# Substitutions in a minibinder against the mRNA interferase MazF

Target, MazF from Burkholderiaceae: MKDGIPDAGDVVRLHVGPSRGNEQDGYRAVLVISDIVMNDITGRFTGLPITSKIRGWETEVPITSLKRPGVALVDQLRSWSHVHRELAFRGETVTKEELDAAKYAIRAFLQL

Starting minibinder, 81 residues: NLTIEEKIKILGLALPNALVDITIVLLADKEERKKLIPKLIEKMKKVVEELEKIVKNKELMKEFKEIVERMIRYLEKKYAQ

Computed backbone of the complex, before any changes:
Amino acid sequence: MKDGIPDAGDVVRLHVGPSRGNEQDGYRAVLVISDIVMNDITGRFTGLPITSKIRGWETEVPITSLKRPGVALVDQLRSWSHVHRELAFRGETVTKEELDAAKYAIRAFLQL
Amino acid sequence: NLTIEEKIKILGLALPNALVDITIVLLADKEERKKLIPKLIEKMKKVVEELEKIVKNKELMKEFKEIVERMIRYLEKKYAQ
Repeated sequence: MKDGIPDAGDVVRLHVGPSRGNEQDGYRAVLVISDIVMNDITGRFTGLPITSKIRGWETEVPITSLKRPGVALVDQLRSWSHVHRELAFRGETVTKEELDAAKYAIRAFLQL
Repeated sequence: NLTIEEKIKILGLALPNALVDITIVLLADKEERKKLIPKLIEKMKKVVEELEKIVKNKELMKEFKEIVERMIRYLEKKYAQ
């Protein structure tokens, strides 16, 4: 991340609202897929949520370079604002191999 | 002040969808990207044309057009690579 702008391979954390009732607020980890140039132009980024709940589905891409192992969810590709939303960045970047695997899985899911 | 319809179309649909489309096209291999980028640019221009017919806020439309032009210039740079 440079000057607060996410780049491909960064893992950013988004504050999610409270769950049911007054249960604990949390952050969701997201693997950034779109490059910094597009992210700067648009004020947004496209990415994949990362979860520790591994089910072994073909739409899951292993992410093992982070403190806790998890999977990126190819079927949940979407965009978020990085200018109207507070992001937390802890210097986490996936390996080039992991980013390439995520990109390949997106291409396979969308039959590109 | 924007109407709710304008907010939904530009901020909720058009801009997010364009970024996702670009992300997907740039994931394709070099030969496939060269086929897809011109089609995406054409689609983006048509979206601007259609929104210009229904979006009344001239300042919002100008800002959106400027963003789309920057996105198109980036796509053209990628096409040449």

At the starting site, binder helix 1 ran from target Met38, Thr42 and the Arg44–Thr46 strand to a hydrophobic patch including Ile33, Leu77, Ile106 and Leu110. Binder helix 3 covered target Asp35 and the adjoining Val37–Thr42 helix. All structures and effects on binding described here were computed, not measured.

## Candidate 1

Owing to p.Pro16Leu + p.Leu19Trp + p.Ala28Gln, the complex was predicted to weaken greatly relative to the starting design, which served as the first reference. Binder Pro16 had rested on target Arg44, and Leu19 on target Met38, Arg44 and Phe45. The candidate could not be placed reliably. Crowding by tryptophan was plausible, but was not tested separately.

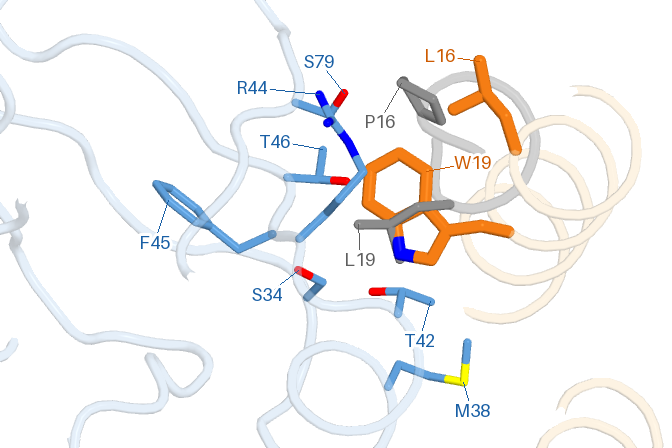
Binder p.Leu19Trp and p.Pro16Leu, with old side chains gray, new ones orange, and target residues, including Met38, Arg44 and Phe45, blue. In every panel, a dashed line is a polar contact in that particular model; the text goes by what most predictions agree on, which may be fewer bonds.

## Candidate 2

For p.Leu19Gln, the predicted binding outlook was positive. Glutamine gave up leucine's contact with target Met38, kept Arg44 and Phe45, and hydrogen-bonded to Ser34, Asn39 and Thr42. Both it and binder Val20 also reached target Ser79. The amide probably satisfied polar groups that leucine could only cover. This candidate became the reference.

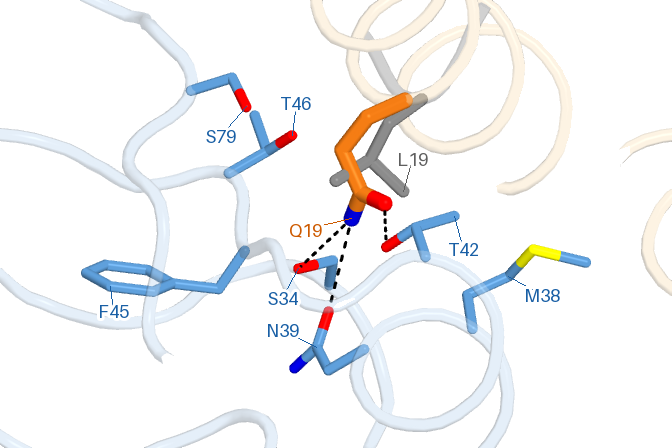
Binder p.Leu19Gln among target Ser34, Asn39, Thr42 and Ser79.

## Candidate 3

The computed outcome of p.Val20Leu + p.Leu27Trp + p.Ala28Gln was a large loss of binding. Binder residue 20 left target Ser79, while residue 27 lost target Ile106 and a backbone hydrogen bond with Arg107. The bond from binder Tyr74 to target Asp35 also disappeared, suggesting that the larger side chains together shifted the binder.

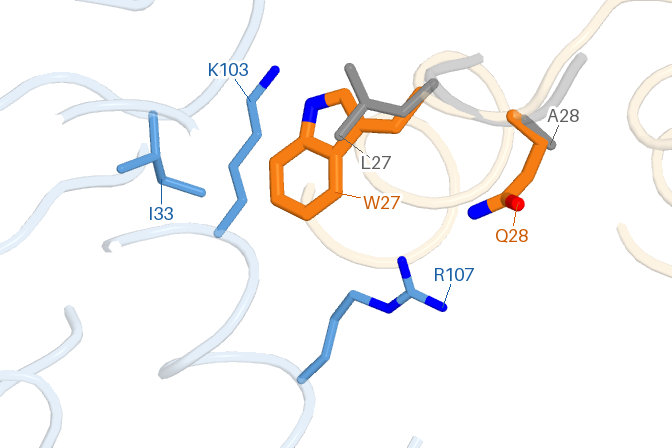
Binder p.Leu27Trp and p.Ala28Gln near target Ile33, Lys103 and Arg107, with the old binder superimposed on the new pose.

## Candidate 4

Grafting p.Gln19Tyr onto the reference greatly loosened its modelled grip. Tyrosine lay against a broad stretch of the target and still hydrogen-bonded to Asn39, but lost the bonds to Ser34 and Thr42 and the contact with Ser79. Binder Ile22 also left target Met38. The ring was probably too bulky for this polar site.

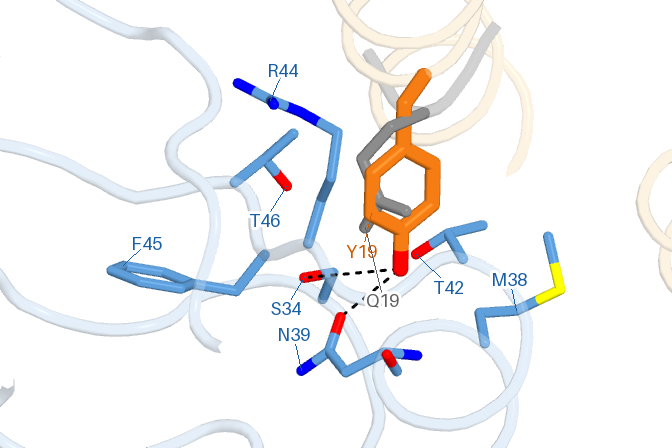
Binder p.Gln19Tyr beside target Ser34, Met38, Asn39 and Thr42.

## Candidate 5

The p.Leu26Asn variant was predicted to bind more weakly than the reference. Both side chains only grazed target Asp35, so local contacts did not explain the result, although binder Val20 lost target Ser79. Asparagine's lower helix propensity may have unsettled helix 1.

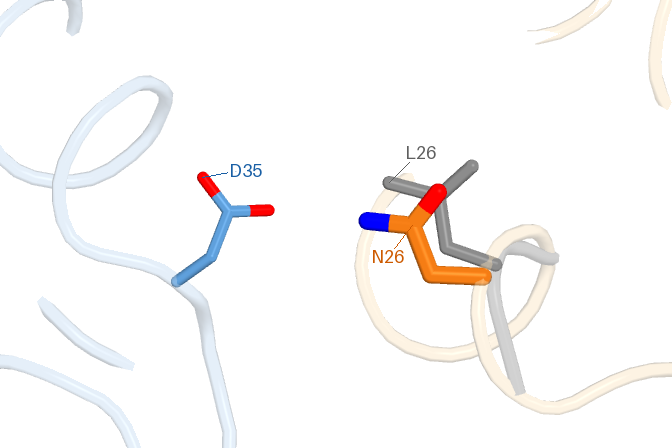
Binder p.Leu26Asn near target Asp35.

## Candidate 6

With p.Ile22Gln + p.Thr23Asp + p.Tyr74His, the modelled complex weakened sharply, and no dependable arrangement emerged. In the reference, binder Ile22 and Tyr74 lay against target Met38, and binder Thr23 hydrogen-bonded to target Thr46. Reduced hydrophobic cover or a buried charge could have contributed.

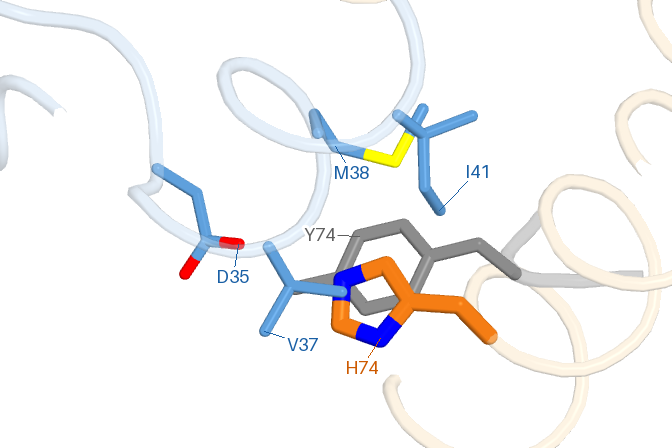
Binder p.Tyr74His with target Asp35, Val37, Met38 and Ile41.

## Candidate 7

The predicted binding outlook for p.Ile22Gln + p.Leu27Gln + p.Tyr74Phe was strongly negative, and the binder's position was uncertain. Glutamines replaced nonpolar side chains that had covered target Met38, Ile33 and Ile106, while phenylalanine lacked the hydroxyl suited to target Asp35. These effects could not be separated.

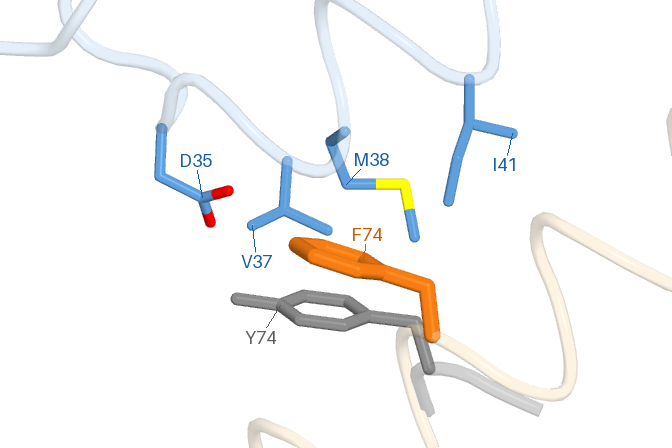
Binder p.Tyr74Phe, overlaid on the reference pose, near target Asp35, Val37, Met38 and Ile41.

## Candidate 8

The expected result of p.Leu15Thr + p.Ile22Pro + p.Ala28Lys was a large loss of binding. Binder Leu15 had contacted target Thr42 and Arg44, and Ile22 had met target Met38, but the candidate had no trustworthy placement. Proline, which cannot donate a backbone hydrogen bond, may have distorted helix 1.

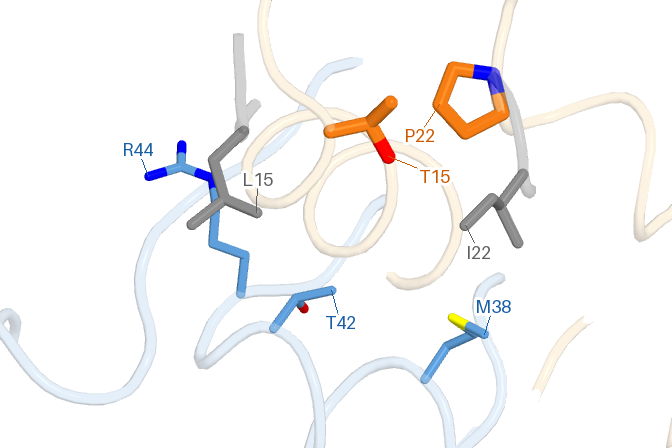
Binder p.Ile22Pro and p.Leu15Thr, overlaid on the reference pose, beside target Met38, Thr42 and Arg44.

## Candidate 9

Introducing p.Thr23Asn greatly loosened the predicted grip on the target. Threonine had fitted against target Ile33, Ser34 and Thr46, hydrogen-bonding to the last. Replacing it was enough to leave the complex unresolved, suggesting that its compact, branched shape and hydroxyl mattered more than polarity alone.

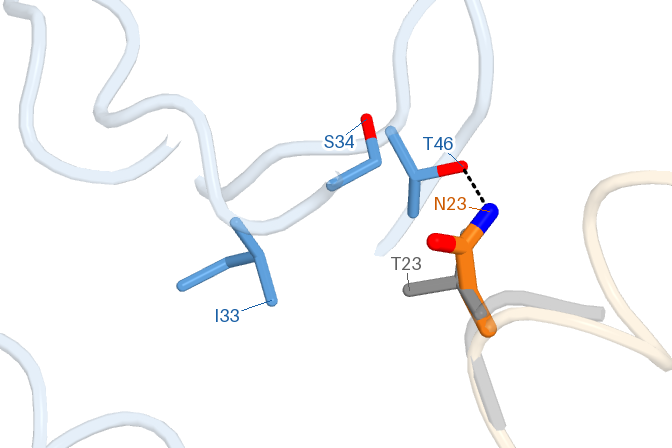
Binder p.Thr23Asn with target Ile33, Ser34 and Thr46.

## Candidate 10

For the p.Pro16Trp + p.Val20Ala + p.Tyr74His variant, computed binding was far weaker than that of the reference. Binder Trp16 and His74 preserved their predecessors' contacts, but Ala20 no longer reached target Ser79. The unchanged binder Gln19 also lost target Arg44 and its bonds to Ser34 and Asn39, so part of the cost may have been indirect.

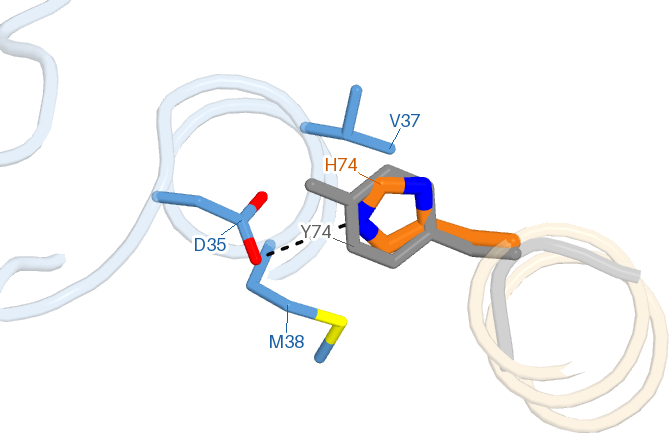
Binder p.Tyr74His near target Asp35, Val37 and Met38, with the old binder superimposed on the new pose.

## Candidate 11

Owing to p.Thr23Arg + p.Arg70Tyr + p.Met71Leu, the complex was expected to weaken greatly. No reliable binding mode was found. Arginine was probably too long for threonine's place beside target Thr46, although the binder residues covering target Met38, Ile41 and Thr42 had changed too.

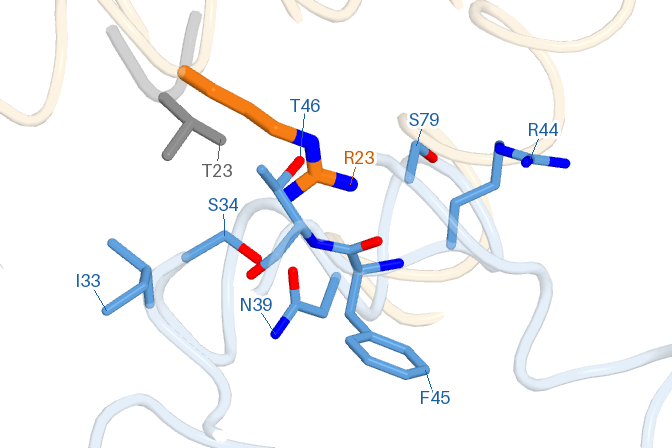
Binder p.Thr23Arg, overlaid on the reference pose, among target Ile33, Ser34, Asn39 and Thr46.

## Candidate 12

For p.Tyr74Ser, the modelled binding outlook was strongly negative. Tyrosine had hydrogen-bonded to target Asp35 and covered Val37 and Met38, whereas serine merely brushed the target helix. A hydroxyl apparently achieved little without the ring's reach and surface.

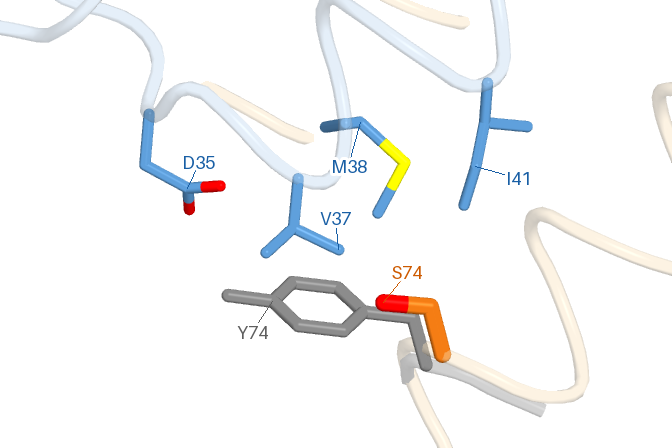
Binder p.Tyr74Ser facing target Asp35, Val37, Met38 and Ile41.

## Candidate 13

The predicted outcome of p.Gln19His was a loss of binding. Histidine kept the hydrogen bonds to target Asn39 and Thr42 and added one to Thr46, but lost Ser34 and Ser79. Its rigid ring may have fitted less well than glutamine, though better than the larger tyrosine.

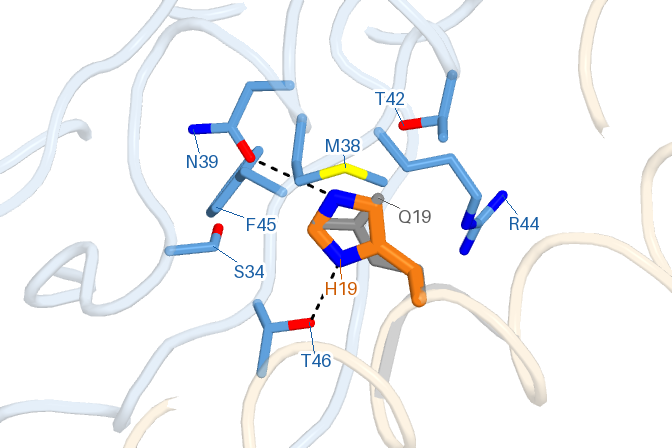
Binder p.Gln19His among target Ser34, Asn39, Thr42 and Thr46.

## Candidate 14

Adding p.Pro16Tyr + p.Thr23His + p.Leu26Arg to the reference severely loosened its computed grip. The new contacts could not be assigned with confidence. Losing threonine's fit against target Ile33, Ser34 and Thr46 was a plausible cause, consistent with candidate 9, but the other substitutions may have contributed.

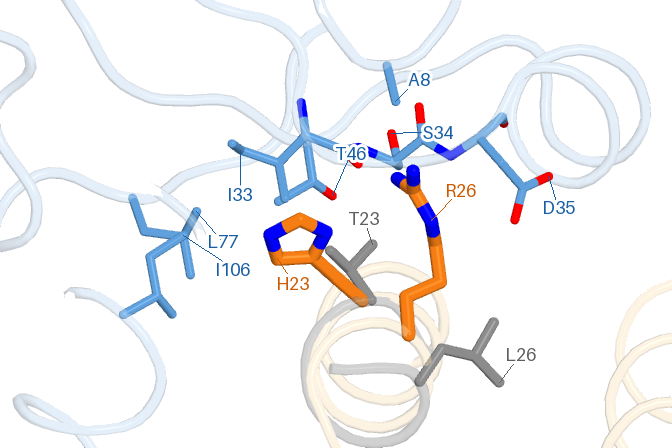
Binder p.Thr23His and p.Leu26Arg, overlaid on the reference pose, near target Ile33, Ser34, Asp35 and Thr46.

## Candidate 15

The p.Leu26Pro variant was predicted to bind far more weakly than the reference. Leucine had only skimmed target Asp35, and proline made no stable contact. Binder Val20 and Leu27 nevertheless lost target Ser79 and Ile33, respectively. As with asparagine here, a disturbed helix was the likely explanation.

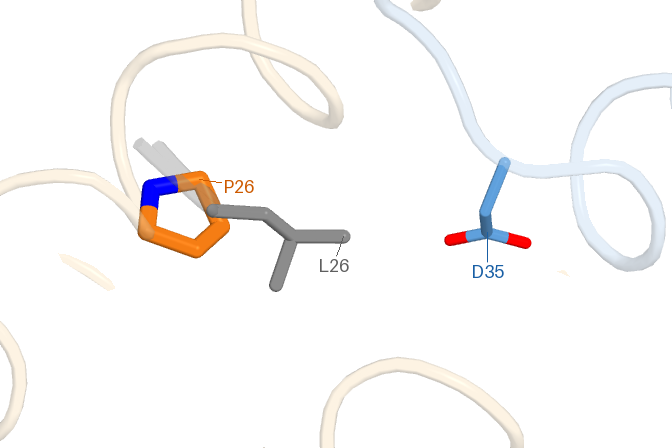
Binder p.Leu26Pro near target Asp35.

## Candidate 16

With p.Gln19Asp + p.Ile22Ala + p.Ala28Ser, the modelled complex strengthened. Binder Asp19 exchanged glutamine's hydrogen bonds for bonds to target Thr46 and Ser79, whose hydroxyls could suit a short carboxylate. Binder Ala22 still met target Met38, and Ser28 lightly touched target Arg107 and Leu112. The contacts pointed to residue 19, but its effect was not isolated. All three substitutions entered the reference.

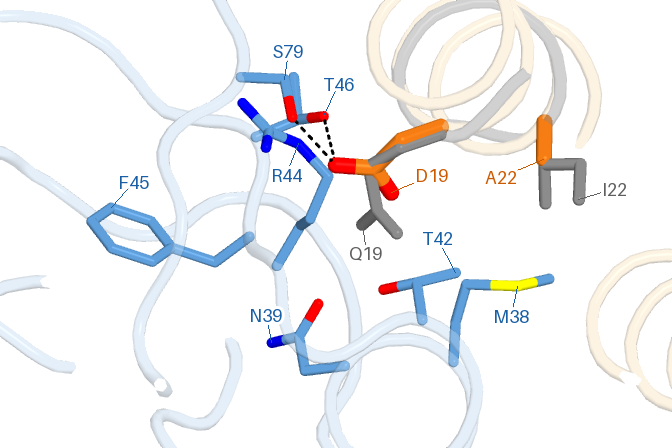
Binder p.Gln19Asp and p.Ile22Ala with target Met38, Thr46 and Ser79.

## Candidate 17

The computed binding outlook for p.Pro16Leu + p.Asp19Glu + p.Ile24Phe was negative. Glutamate retained the bonds to target Thr46 and Ser79, and binder residues 16 and 24 kept their partners. However, binder Leu15 lost target Arg44, and binder Val20 lost target Arg78 and Ser79. The larger side chains may have held helix 1 away from the surface.

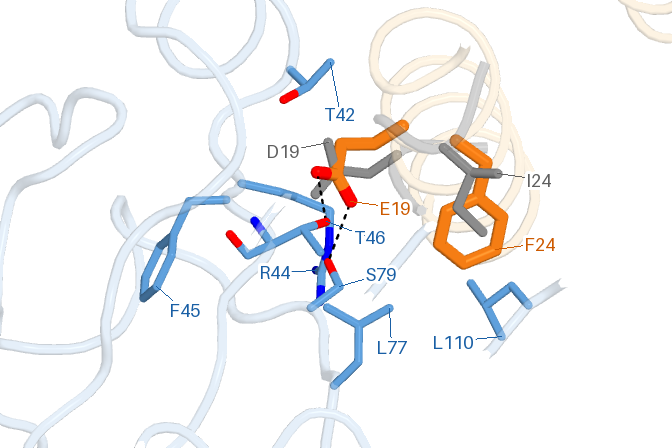
Binder p.Asp19Glu and p.Ile24Phe beside target Thr46, Leu77, Ser79 and Leu110.

## Candidate 18

The predicted outcome of p.Pro16Gly + p.Asp21Ala + p.Lys56Gln was a gain in binding. Contacts did not explain it: binder Gly16 touched target Arg44 less than proline had, binder residues 21 and 56 made no lasting contact before or after, and binder Ala22 lost target Met38. Replacing proline and aspartate may have eased helix 1 into a better shape. All three substitutions were retained.

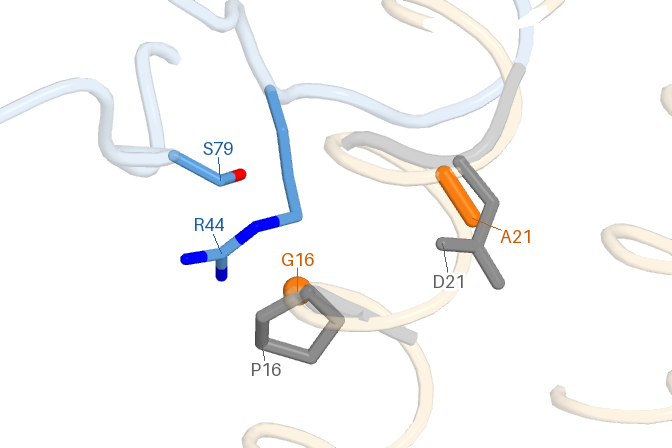
Binder p.Pro16Gly and p.Asp21Ala with target Arg44 and Ser79.

## Final design and target preferences

Candidate 18 was the best design overall: NLTIEEKIKILGLALGNADVAATIVLLSDKEERKKLIPKLIEKMKKVVEELEKIVQNKELMKEFKEIVERMIRYLEKKYAQ

It carried p.Pro16Gly + p.Leu19Asp + p.Asp21Ala + p.Ile22Ala + p.Ala28Ser + p.Lys56Gln. Its predicted binding was far better than that of the starting design, and its interface was modelled with confidence.

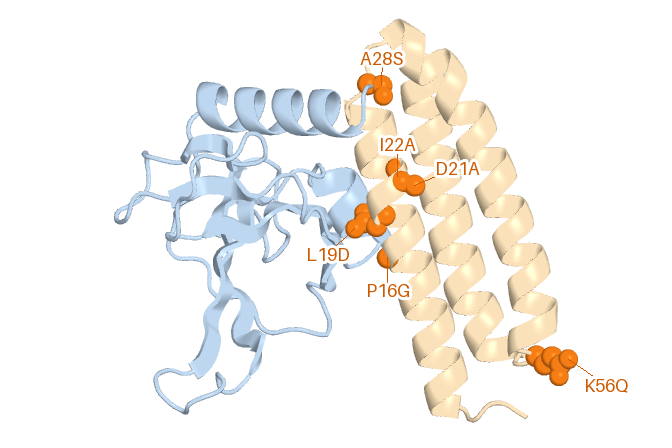
The final complex, with the target pale blue, the binder pale orange and side chains that differ from the start as orange spheres.

The predictions favored a compact polar center on binder helix 1: Asp19 bonding to target Thr46 and Ser79, and Thr23 bonding to target Thr46. Single substitutions supported glutamine over leucine or a ring at position 19, and threonine over asparagine at 23.

Aliphatic side chains flanked this center, with binder Leu15 on target Arg44, Val20 on target Arg78 and Ser79, Ile24 on target Leu77, Leu110 and Leu112, and Leu27 on target Ile33, Lys103 and Ile106. These positions were varied only in combination, so their preferences were less certain. On helix 3, the models favored Tyr74, which both bonded to target Asp35 and covered the neighboring helix, alongside binder Arg70 and Met71.

The predictions disfavored rings at binder position 19, replacement of Thr23, a short side chain at 74, and helix-disrupting residues at 26. Combinations that enlarged positions 20, 24 or 27 also fared poorly.